Nanobody design against a Methylobacterium Tdi1 domain protein

The target is a T6SS immunity protein Tdi1 C-terminal domain-containing protein from Methylobacterium, and the sequence used may be just one domain of it.

Target sequence: MLSKVGVSSWLDGIFRTCDPELIWPSLDDALDGKNLLQPSDCVPYLISAFGVVYAWNAVIGAIKFDFQRGRITCFEDPNVENHVNNEGSFLAPFIAEKDTYDEYGLYDAAVKKFGPLSENQIFSFAPIFALGGQPEHSNLIVTDVRAHLALLAQPQEFDILHFDSERYPGGFERIE

The site spans strands, loops and a little helix. It includes the target's basic K64, R69 and R71, acidic D66 and E103, and aromatic Y101, Y104, F129, F163 and F172. The binder is a 112-residue nanobody, and numbering is sequential along each chain rather than by an antibody scheme.

Starting nanobody: EVQLVESGGGLVQAGGSLRLSCVASGITIVGDLMAWYRQPPGNERDWVATIEGGLTFYADSVKGRFTVSRDNAKNTLYLQMNSLEPEDTATYYCWDDDRRIWGQGTLVTVSS

Here is the predicted structure of the unmutated complex.
């Protein structure tokens, strides 16, 4: 069923389905050196205009990869052996508001400056955040998605976070 | 150079409302994992709420009464506190997890 969605865009184009083969090598980059999650178990299915990737894991459900910040968010603890069915988490990105995924407030400005994204493009910033860049209008770029996600991943050690307000005193924990 | 400054605390009657602000300078907080914590008198610092991208998370004790939000244009994190109770009395702190910095705190006193 899900494989028949094809490439589509949502929320004025800020969010789109992705070709798993185009994006999957970037998950390999993000998970390099990690033990809790394997790239082969995480199938990317959505990408935002600014490089947030959602991937599906059959055991723990949707996983959020934020390449700009080097952060991976799990909504179920990958260390726990028994999980309930997480099919609802797959759909959560499809029903969220545009502002949820325009976290820099610069999507409309980027489209005005560069035009709408093609399938192989994202918007981003130069310099990248890991090298001191800031999310400002003057720093906006449009670039090739595969090359740029690799560039974002190179200077960062990704953190895997799990949010659980009842389990963790700080509301979340870096679990790897 | 880089700092977070909280404001908006004060004395309020039980059942009242306050909005706290956390203004960042020297950095942009857009896209950062940010949180509010509070430290009741004589107690340890407790987590209150977190914002990560567009997602928000709350401690059970404040869920439904408090709302965390961010105004990108003003580089400011907010905590809207409604239906305040005396147990909400604390110094409230802003935390930027990406930068690993705390604000200096703003005192909220809820009187019965």
């Amino acid at each position: 069923m899900l494989s028949k969605v094809g490439v589509s865009s949502w929320l004025d184009g800020i969010f789109r389905t992705c070709d798993p083969e185009l994006i999957w090598p970037s998950l390999d980059d993000a998970l390099d050196g990690k033990n809790l999650l394997q790239p082969s178990d995480c199938v990317p299915y959505l990408i935002s205009a600014f490089g947030v990737v959602y991937a599906w894991n059959a055991v723990i459900g949707a996983i959020k990869f934020d390449f700009q910040r080097g952060r991976i968010t799990c909504f179920e603890d990958p260390n726990v052996e028994n999980h309930v069915n997480n099919e609802g988490s797959f759909l959560a990105p499809f029903i969220a508001e545009k502002d949820t995924y325009d976290e820099y407030g610069l999507y409309d400005a980027a489209v005005k400056k560069f035009g709408p994204l093609s399938e192989n493009q994202i918007f981003s910033f130069a310099p990248i955040f890991a090298l001191g860049g800031q999310p400002e209008h003057s720093n906006l770029i449009v670039t090739d998605v595969r090359a740029h996600l690799a560039l974002l991943a190179q200077p960062q050690e990704f953190d895997i976070l799990h949010f659980d307000s009842e389990r963790y005193p700080g509301g979340f924990e870096r679990i790897e | 150079e880089v700092q977070l400054v909280e404001s908006g605390g004060g004395l309020v009657q039980a059942g009242g409302s306050l909005r706290l602000s956390c203004v960042a300078s020297g950095i942009t907080i857009v896209g950062d994992l940010m949180a509010w914590y509070r430290q009741p008198p004589g107690n340890e610092r407790d987590w209150v709420a977190t914002i990560e991208g567009g997602l928000t998370f709350y401690a059970d004790s404040v869920k439904g009464r408090f709302t965390v939000s961010r105004d990108n244009a003003k580089n400011t994190l907010y905590l809207q506190m409604n239906s305040l109770e005396p147990e909400d009395t604390a110094t409230y702190y802003c935390w930027d997890d990406d930068r690993r910095i705390w604000g200096q705190g703003t005192l909220v006193t809820v009187s019965s």

All structures and binding outcomes here come from computation, not from experiment. Each mutant is built from and compared with the parent, meaning the best design so far. Changes are always to the nanobody.

The first mutant is G31L+L55F. In CDR1, G31 makes a backbone hydrogen bond to the target's R71, and in CDR2, L55 rests against the target's F75. The pair is predicted to improve binding and becomes the parent. L31 keeps the hydrogen bond and adds contact with the target's R69 and F129, while F55 meets the target's K64, T100 and Y101. The pose shifts, bringing the nanobody's T50, E52 and F57 against the target's F172 and breaking the salt bridge from its D32 to the target's R69. Added nonpolar contact probably helps, but neither change can be credited alone.

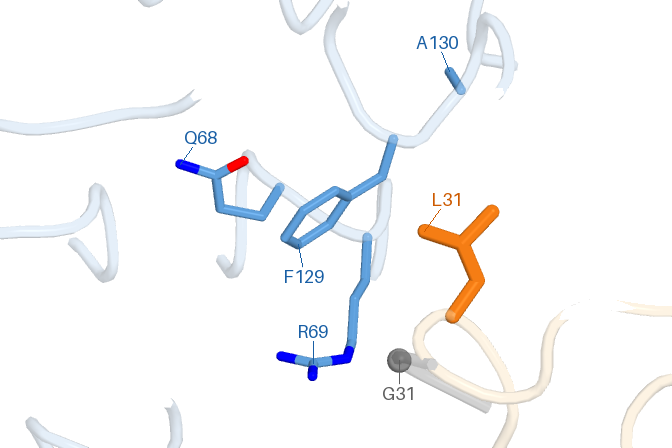
G31L with the old binder laid onto the new pose, showing the old residue in gray, the new one in orange, and target residues including R69 and F129 in blue. The close-ups each come from a single predicted structure, whose polar contacts are dashed; the text goes by what most predictions agree on, which may be fewer bonds.

L31D replaces the leucine lying against the target's R69 and F129. By the model, this mutant is far less likely to bind. It has no reliable placement on the target. Aspartate might seem a partner for the nearby arginines, but a carboxylate is probably costly to bury beside a phenyl ring.

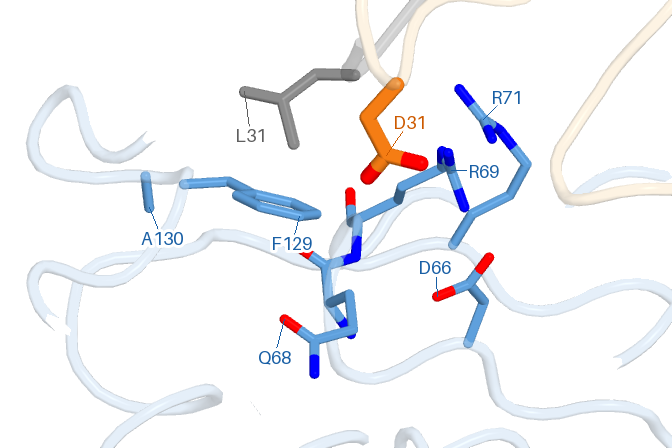
L31D laid onto the parent's pose, near the target's R69, R71 and F129.

In L33I+G54R, the original L33 touches the target's F172, and G54 makes a backbone hydrogen bond to the target's E103. The predicted effect is negative. I33 contacts the target's R71 as well as F172, and R54 hydrogen-bonds to the target's D102 backbone and lies against E103. However, the nanobody's V30 loses its backbone bond to the target's R69. This mutant alone cannot show which change is responsible.

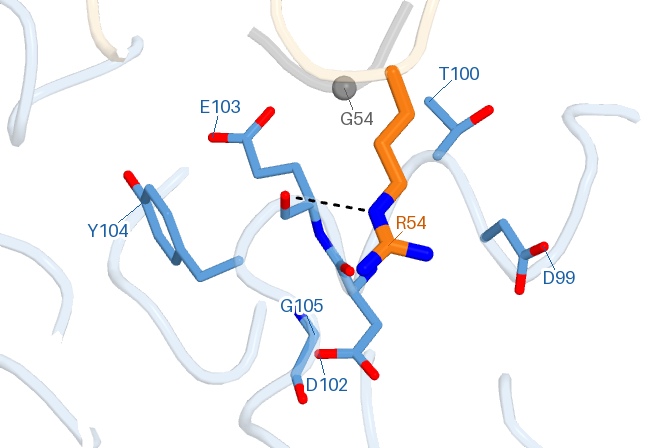
G54R beside the target's D102, E103 and Y104.

G54R+F55K alters the same glycine, with its bond to the target's E103, and the ring that touches the target's K64, T100 and Y101. Together they are predicted to impair binding severely. R54 forms a salt bridge with the target's D99, but K55 finds no lasting partner, and V30 again loses its bond to the target's R69. The new charge pair apparently cannot offset the lost ring contacts and the disturbance to CDR1.

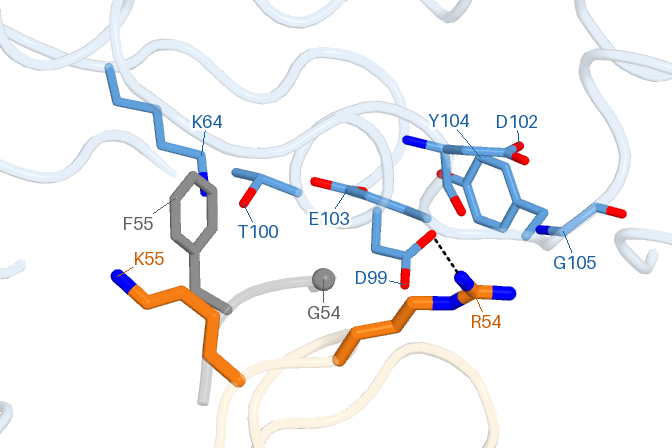
G54R+F55K with the target's K64, D99, T100 and D102.

F55H swaps the ring against the target's K64, T100 and Y101 for another. The change is predicted to be harmful. Of those partners, H55 retains only T100, suggesting that a smaller, more polar ring covers this patch less well.

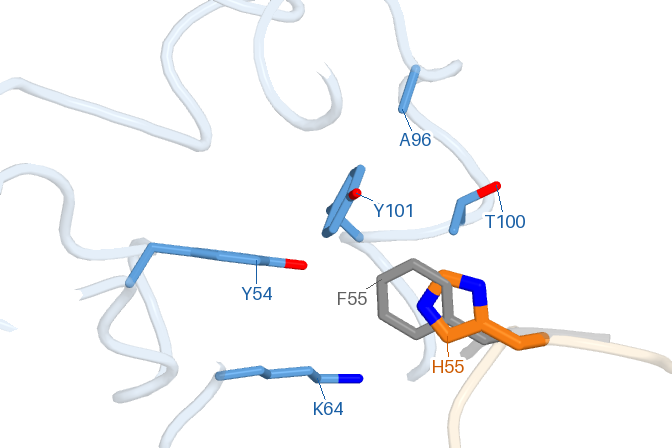
F55H near the target's K64, T100 and Y101.

L33I is next made alone, at the leucine touching the target's F172. The model finds this mutant more likely to bind, and it becomes the parent. I33 contacts both R71 and F172 of the target, and the framework residues R70 and N72 gain hydrogen bonds to the target's E103 backbone, though some other contacts lapse. Branching nearer the backbone may fit this spot better. The result also points to G54R as the liability in L33I+G54R.

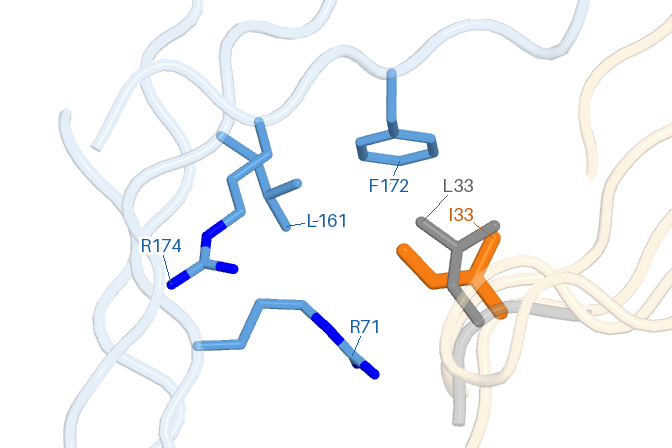
L33I beside the target's R71, L161 and F172.

V30H+L31Y changes neighbors in CDR1. V30 touches the target's Y104 and L31 its F129, while their backbones bond to the target's R69 and R71, respectively. The predicted effect is strongly negative. The model cannot settle on a complex, so no contacts explain the result. Adjacent polar rings may be hard to accommodate here.

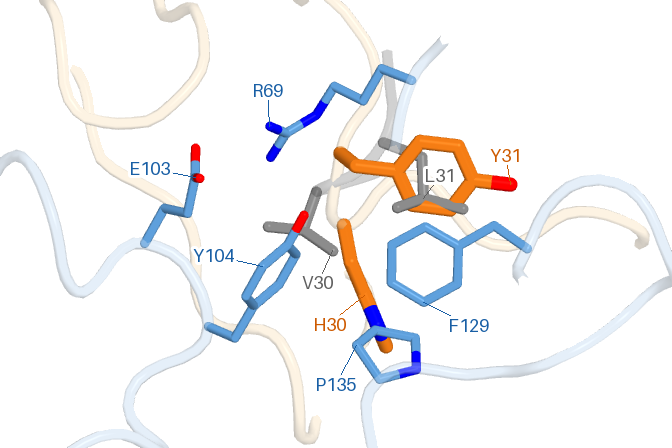
V30H+L31Y laid onto the parent's pose, with the target's R69, Y104 and F129.

V30Q+I33V replaces the valine against the target's Y104 and the isoleucine against its R71 and F172. This combination is predicted to impair binding greatly. Q30 keeps the backbone bond to the target's R69 but touches P135 instead of Y104, and V33 reaches R71 but not F172. The nanobody's T28 also loses the target's Q134 and P135. Both changes give up contact with an aromatic ring, and either could be at fault.

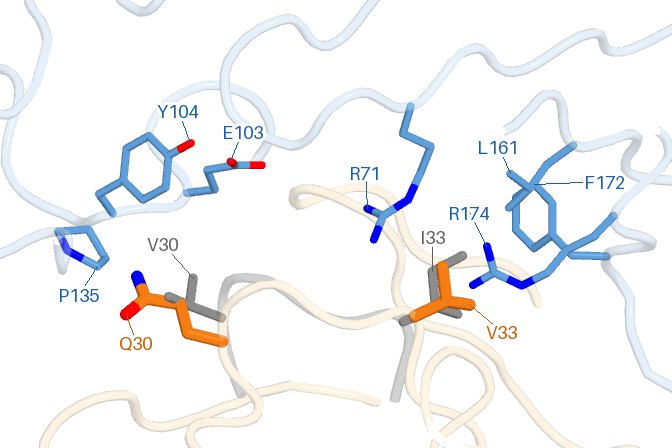
V30Q+I33V among the target's R71, Y104, P135 and F172.

L31A+D98N acts on the leucine beside the target's F129 and on the CDR3 aspartate that forms a salt bridge with the target's R71. By the model, the mutant is much less likely to bind. A31 only grazes the target's R69, N98 makes a neutral hydrogen bond to R71, and the pose shifts, taking I33 off R71. Weaker anchoring around that arginine is a plausible cause, though the changes cannot be separated.

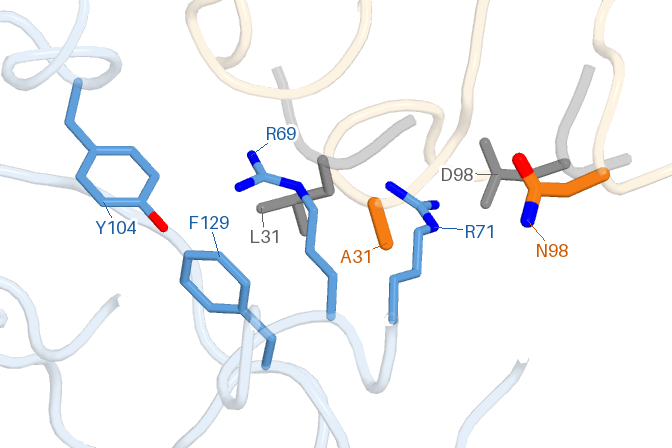
L31A+D98N near the target's R69, R71 and F129.

L31W+F57W puts tryptophan in place of L31, against the target's F129, and F57, against its F163 and F172. The pair is predicted to be very harmful. Yet W31 keeps the backbone bond and spreads over the target's R69, Y104, F129 and P135, while W57 keeps the same partners. The nanobody's T28 and R70 lose contacts, perhaps through crowding, but the contacts do not readily explain so large a drop.

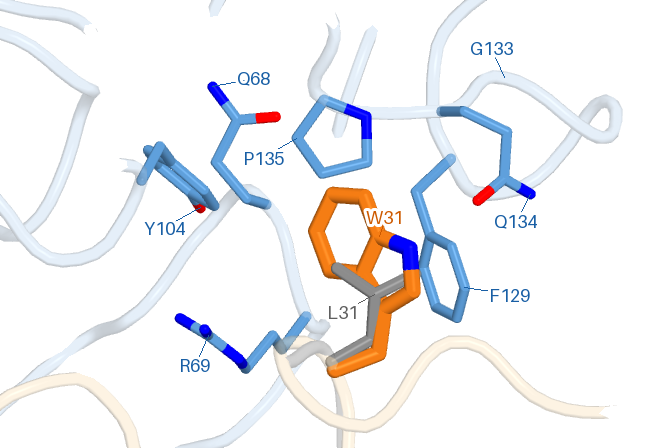
L31W with the target's R69, Y104, F129 and P135.

E52G removes a CDR2 glutamate that forms salt bridges with the target's K64 and R71, touches F172, and sits near the like-charged D66. The predicted effect is sharply negative, and no dependable pose emerges. Pairing with the basic residues probably matters much more than any repulsion from D66, and glycine may also loosen the loop.

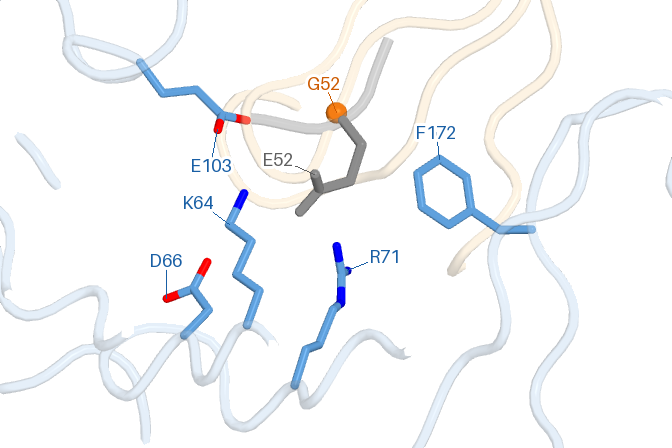
E52G near the target's K64, D66, R71 and F172.

L31D is tried again, now in the parent carrying I33, where L31 touches the target's F129 and bonds through its backbone to R71. Once more it is predicted to impair binding severely. The model again finds no convincing pose, which supports the idea that a charge is poorly suited beside F129.

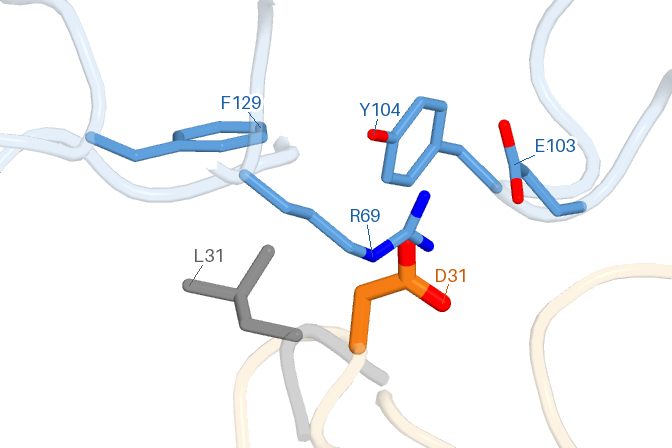
L31D laid onto the parent's pose, beside the target's R69, Y104 and F129.

T50R replaces a threonine that hydrogen-bonds to the target's G170 backbone and touches F172. The mutant is far less likely to bind, by the model, which cannot place it with confidence. A long, charged side chain probably has no room where threonine sits close against the target.

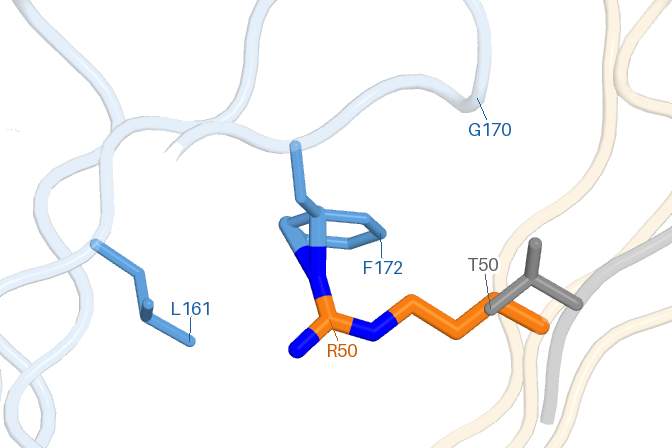
T50R with the target's L161, G170 and F172.

V30Y changes the valine that touches the target's Y104 and bonds through its backbone to R69. This is predicted to be harmless but no real gain, so the parent stays. Y30 keeps the backbone bond, lies against the target's F129 and P135, and hydrogen-bonds to the G133 backbone, while the nanobody's T28 loses the target's Q134 and P135. Gains and losses seem to cancel. Bulk at position 30 is thus unlikely to explain the V30H+L31Y result by itself.

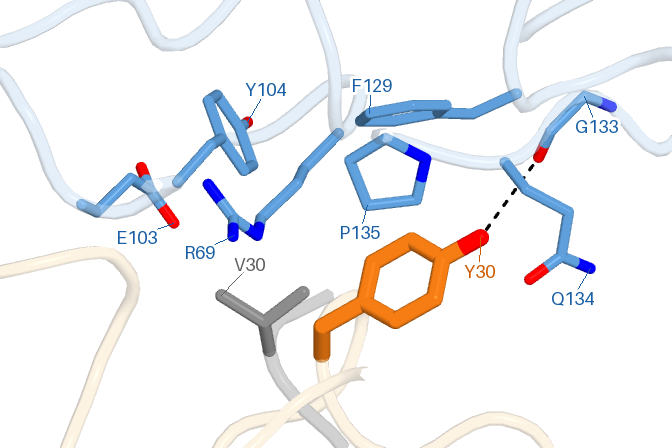
V30Y among the target's Y104, F129, G133 and P135.

G53H adds a side chain to a CDR2 glycine that only brushes the target's R69 and E103. It is predicted to impair binding greatly. H53 hydrogen-bonds to the target's K64 and D66 and touches E103, but V30 loses its backbone bond to the target's R69, and E52 no longer lies against the target's R71. The ring may win its contacts by displacing more useful ones.

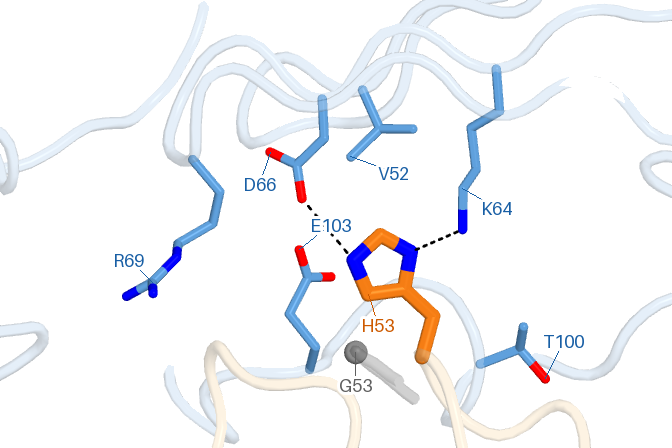
G53H beside the target's K64, D66 and E103.

G53R alters the same glycine at the edge of the target's R69 and E103. The predicted effect is again strongly negative, this time with no trustworthy pose. Taken with the histidine, this suggests limited space or a loop shape that needs glycine. The nearby K64 and R69 of the target may also repel arginine.

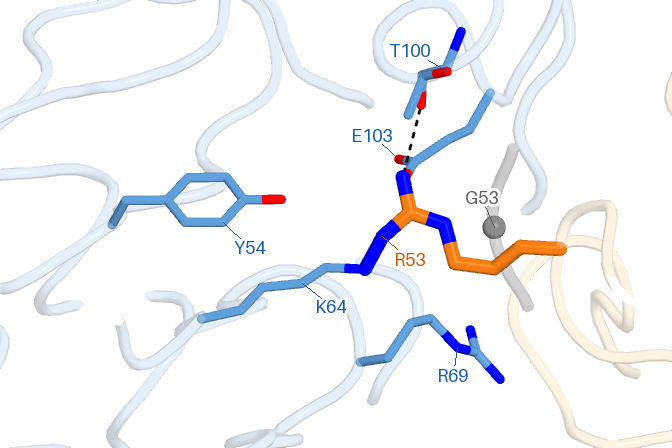
G53R near the target's K64, R69 and E103.

F55Y adds a hydroxyl to the ring lying against the target's T100 and Y101. Predicted binding is essentially unchanged, and the parent is kept. Y55 stays on T100 and trades contact with Y101 for a hydrogen bond to the target's Y54. A six-membered ring seems to suit this position with or without the hydroxyl.

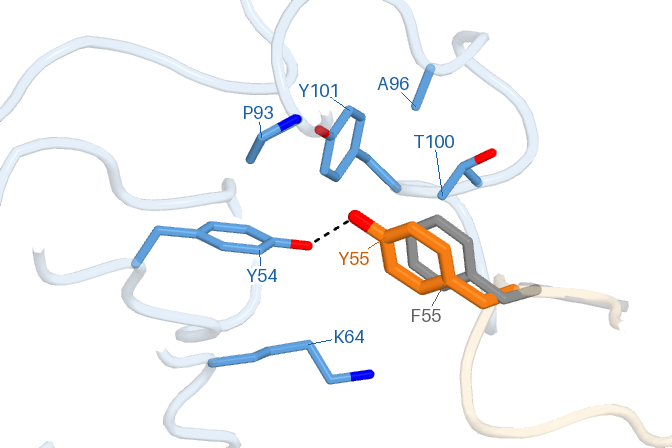
F55Y with the target's Y54, T100 and Y101.

I33F+F55K replaces I33, against the target's R71 and F172, and F55, against its T100 and Y101. The model rates the mutant much less likely to bind and gives it no reliable pose. Phenylalanine may crowd position 33, and lysine removes the ring at 55, but neither is tested alone.

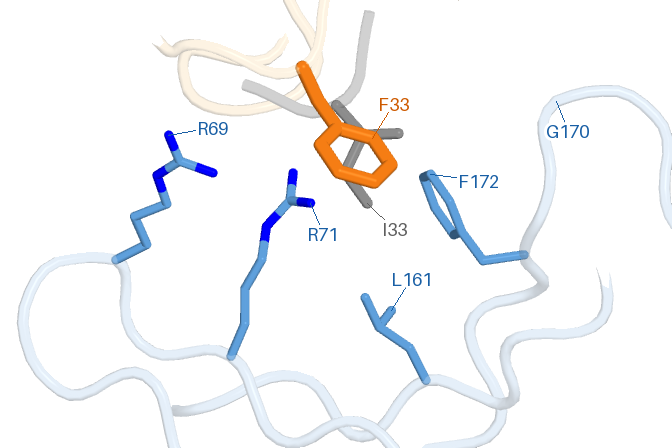
I33F beside the target's R71, L161 and F172.

The best design overall is G31L+L33I+L55F. It is predicted to bind far better than the starting nanobody, although the modelled interface is only moderately confident.

Final nanobody: EVQLVESGGGLVQAGGSLRLSCVASGITIVLDIMAWYRQPPGNERDWVATIEGGFTFYADSVKGRFTVSRDNAKNTLYLQMNSLEPEDTATYYCWDDDRRIWGQGTLVTVSS

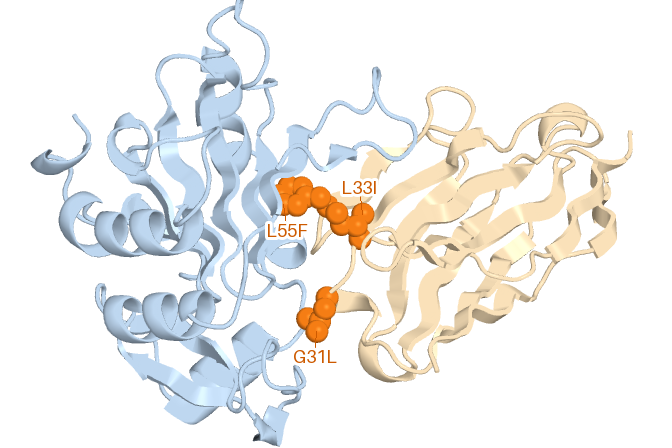
The whole final complex, with the target in pale blue, the nanobody in pale orange, and side chains that differ from the start as orange spheres.

The predictions favor a binder that surrounds the target's R71 and covers the aromatic residues nearby. Glutamate at nanobody position 52 pairs with the target's K64 and R71, and D98 also pairs with R71, though its role is not tested alone. The CDR1 backbone at 30 and 31 bonds to the target's R69 and R71. Medium-sized aliphatic side chains do best at 31 and 33, with leucine against the target's F129 and isoleucine against its R71 and F172. Position 30 accepts valine or tyrosine. In CDR2, the model favors a compact threonine at 50, glycines at 53 and 54, and phenylalanine or tyrosine at 55 by the target's T100, with F57 retained against the target's F163 and F172.

The predictions disfavor aspartate at 31, arginine at 50, large side chains at 53, histidine at 55, removal of the E52 side chain and probably arginine at 54. Lysine at 55, alanine or large rings at 31, and valine or phenylalanine at 33 appear only in poorly performing double mutants, so the case against them is less certain. New hydrogen bonds or salt bridges tend to bring no predicted benefit when they come at the expense of the contacts around the target's R69 and R71.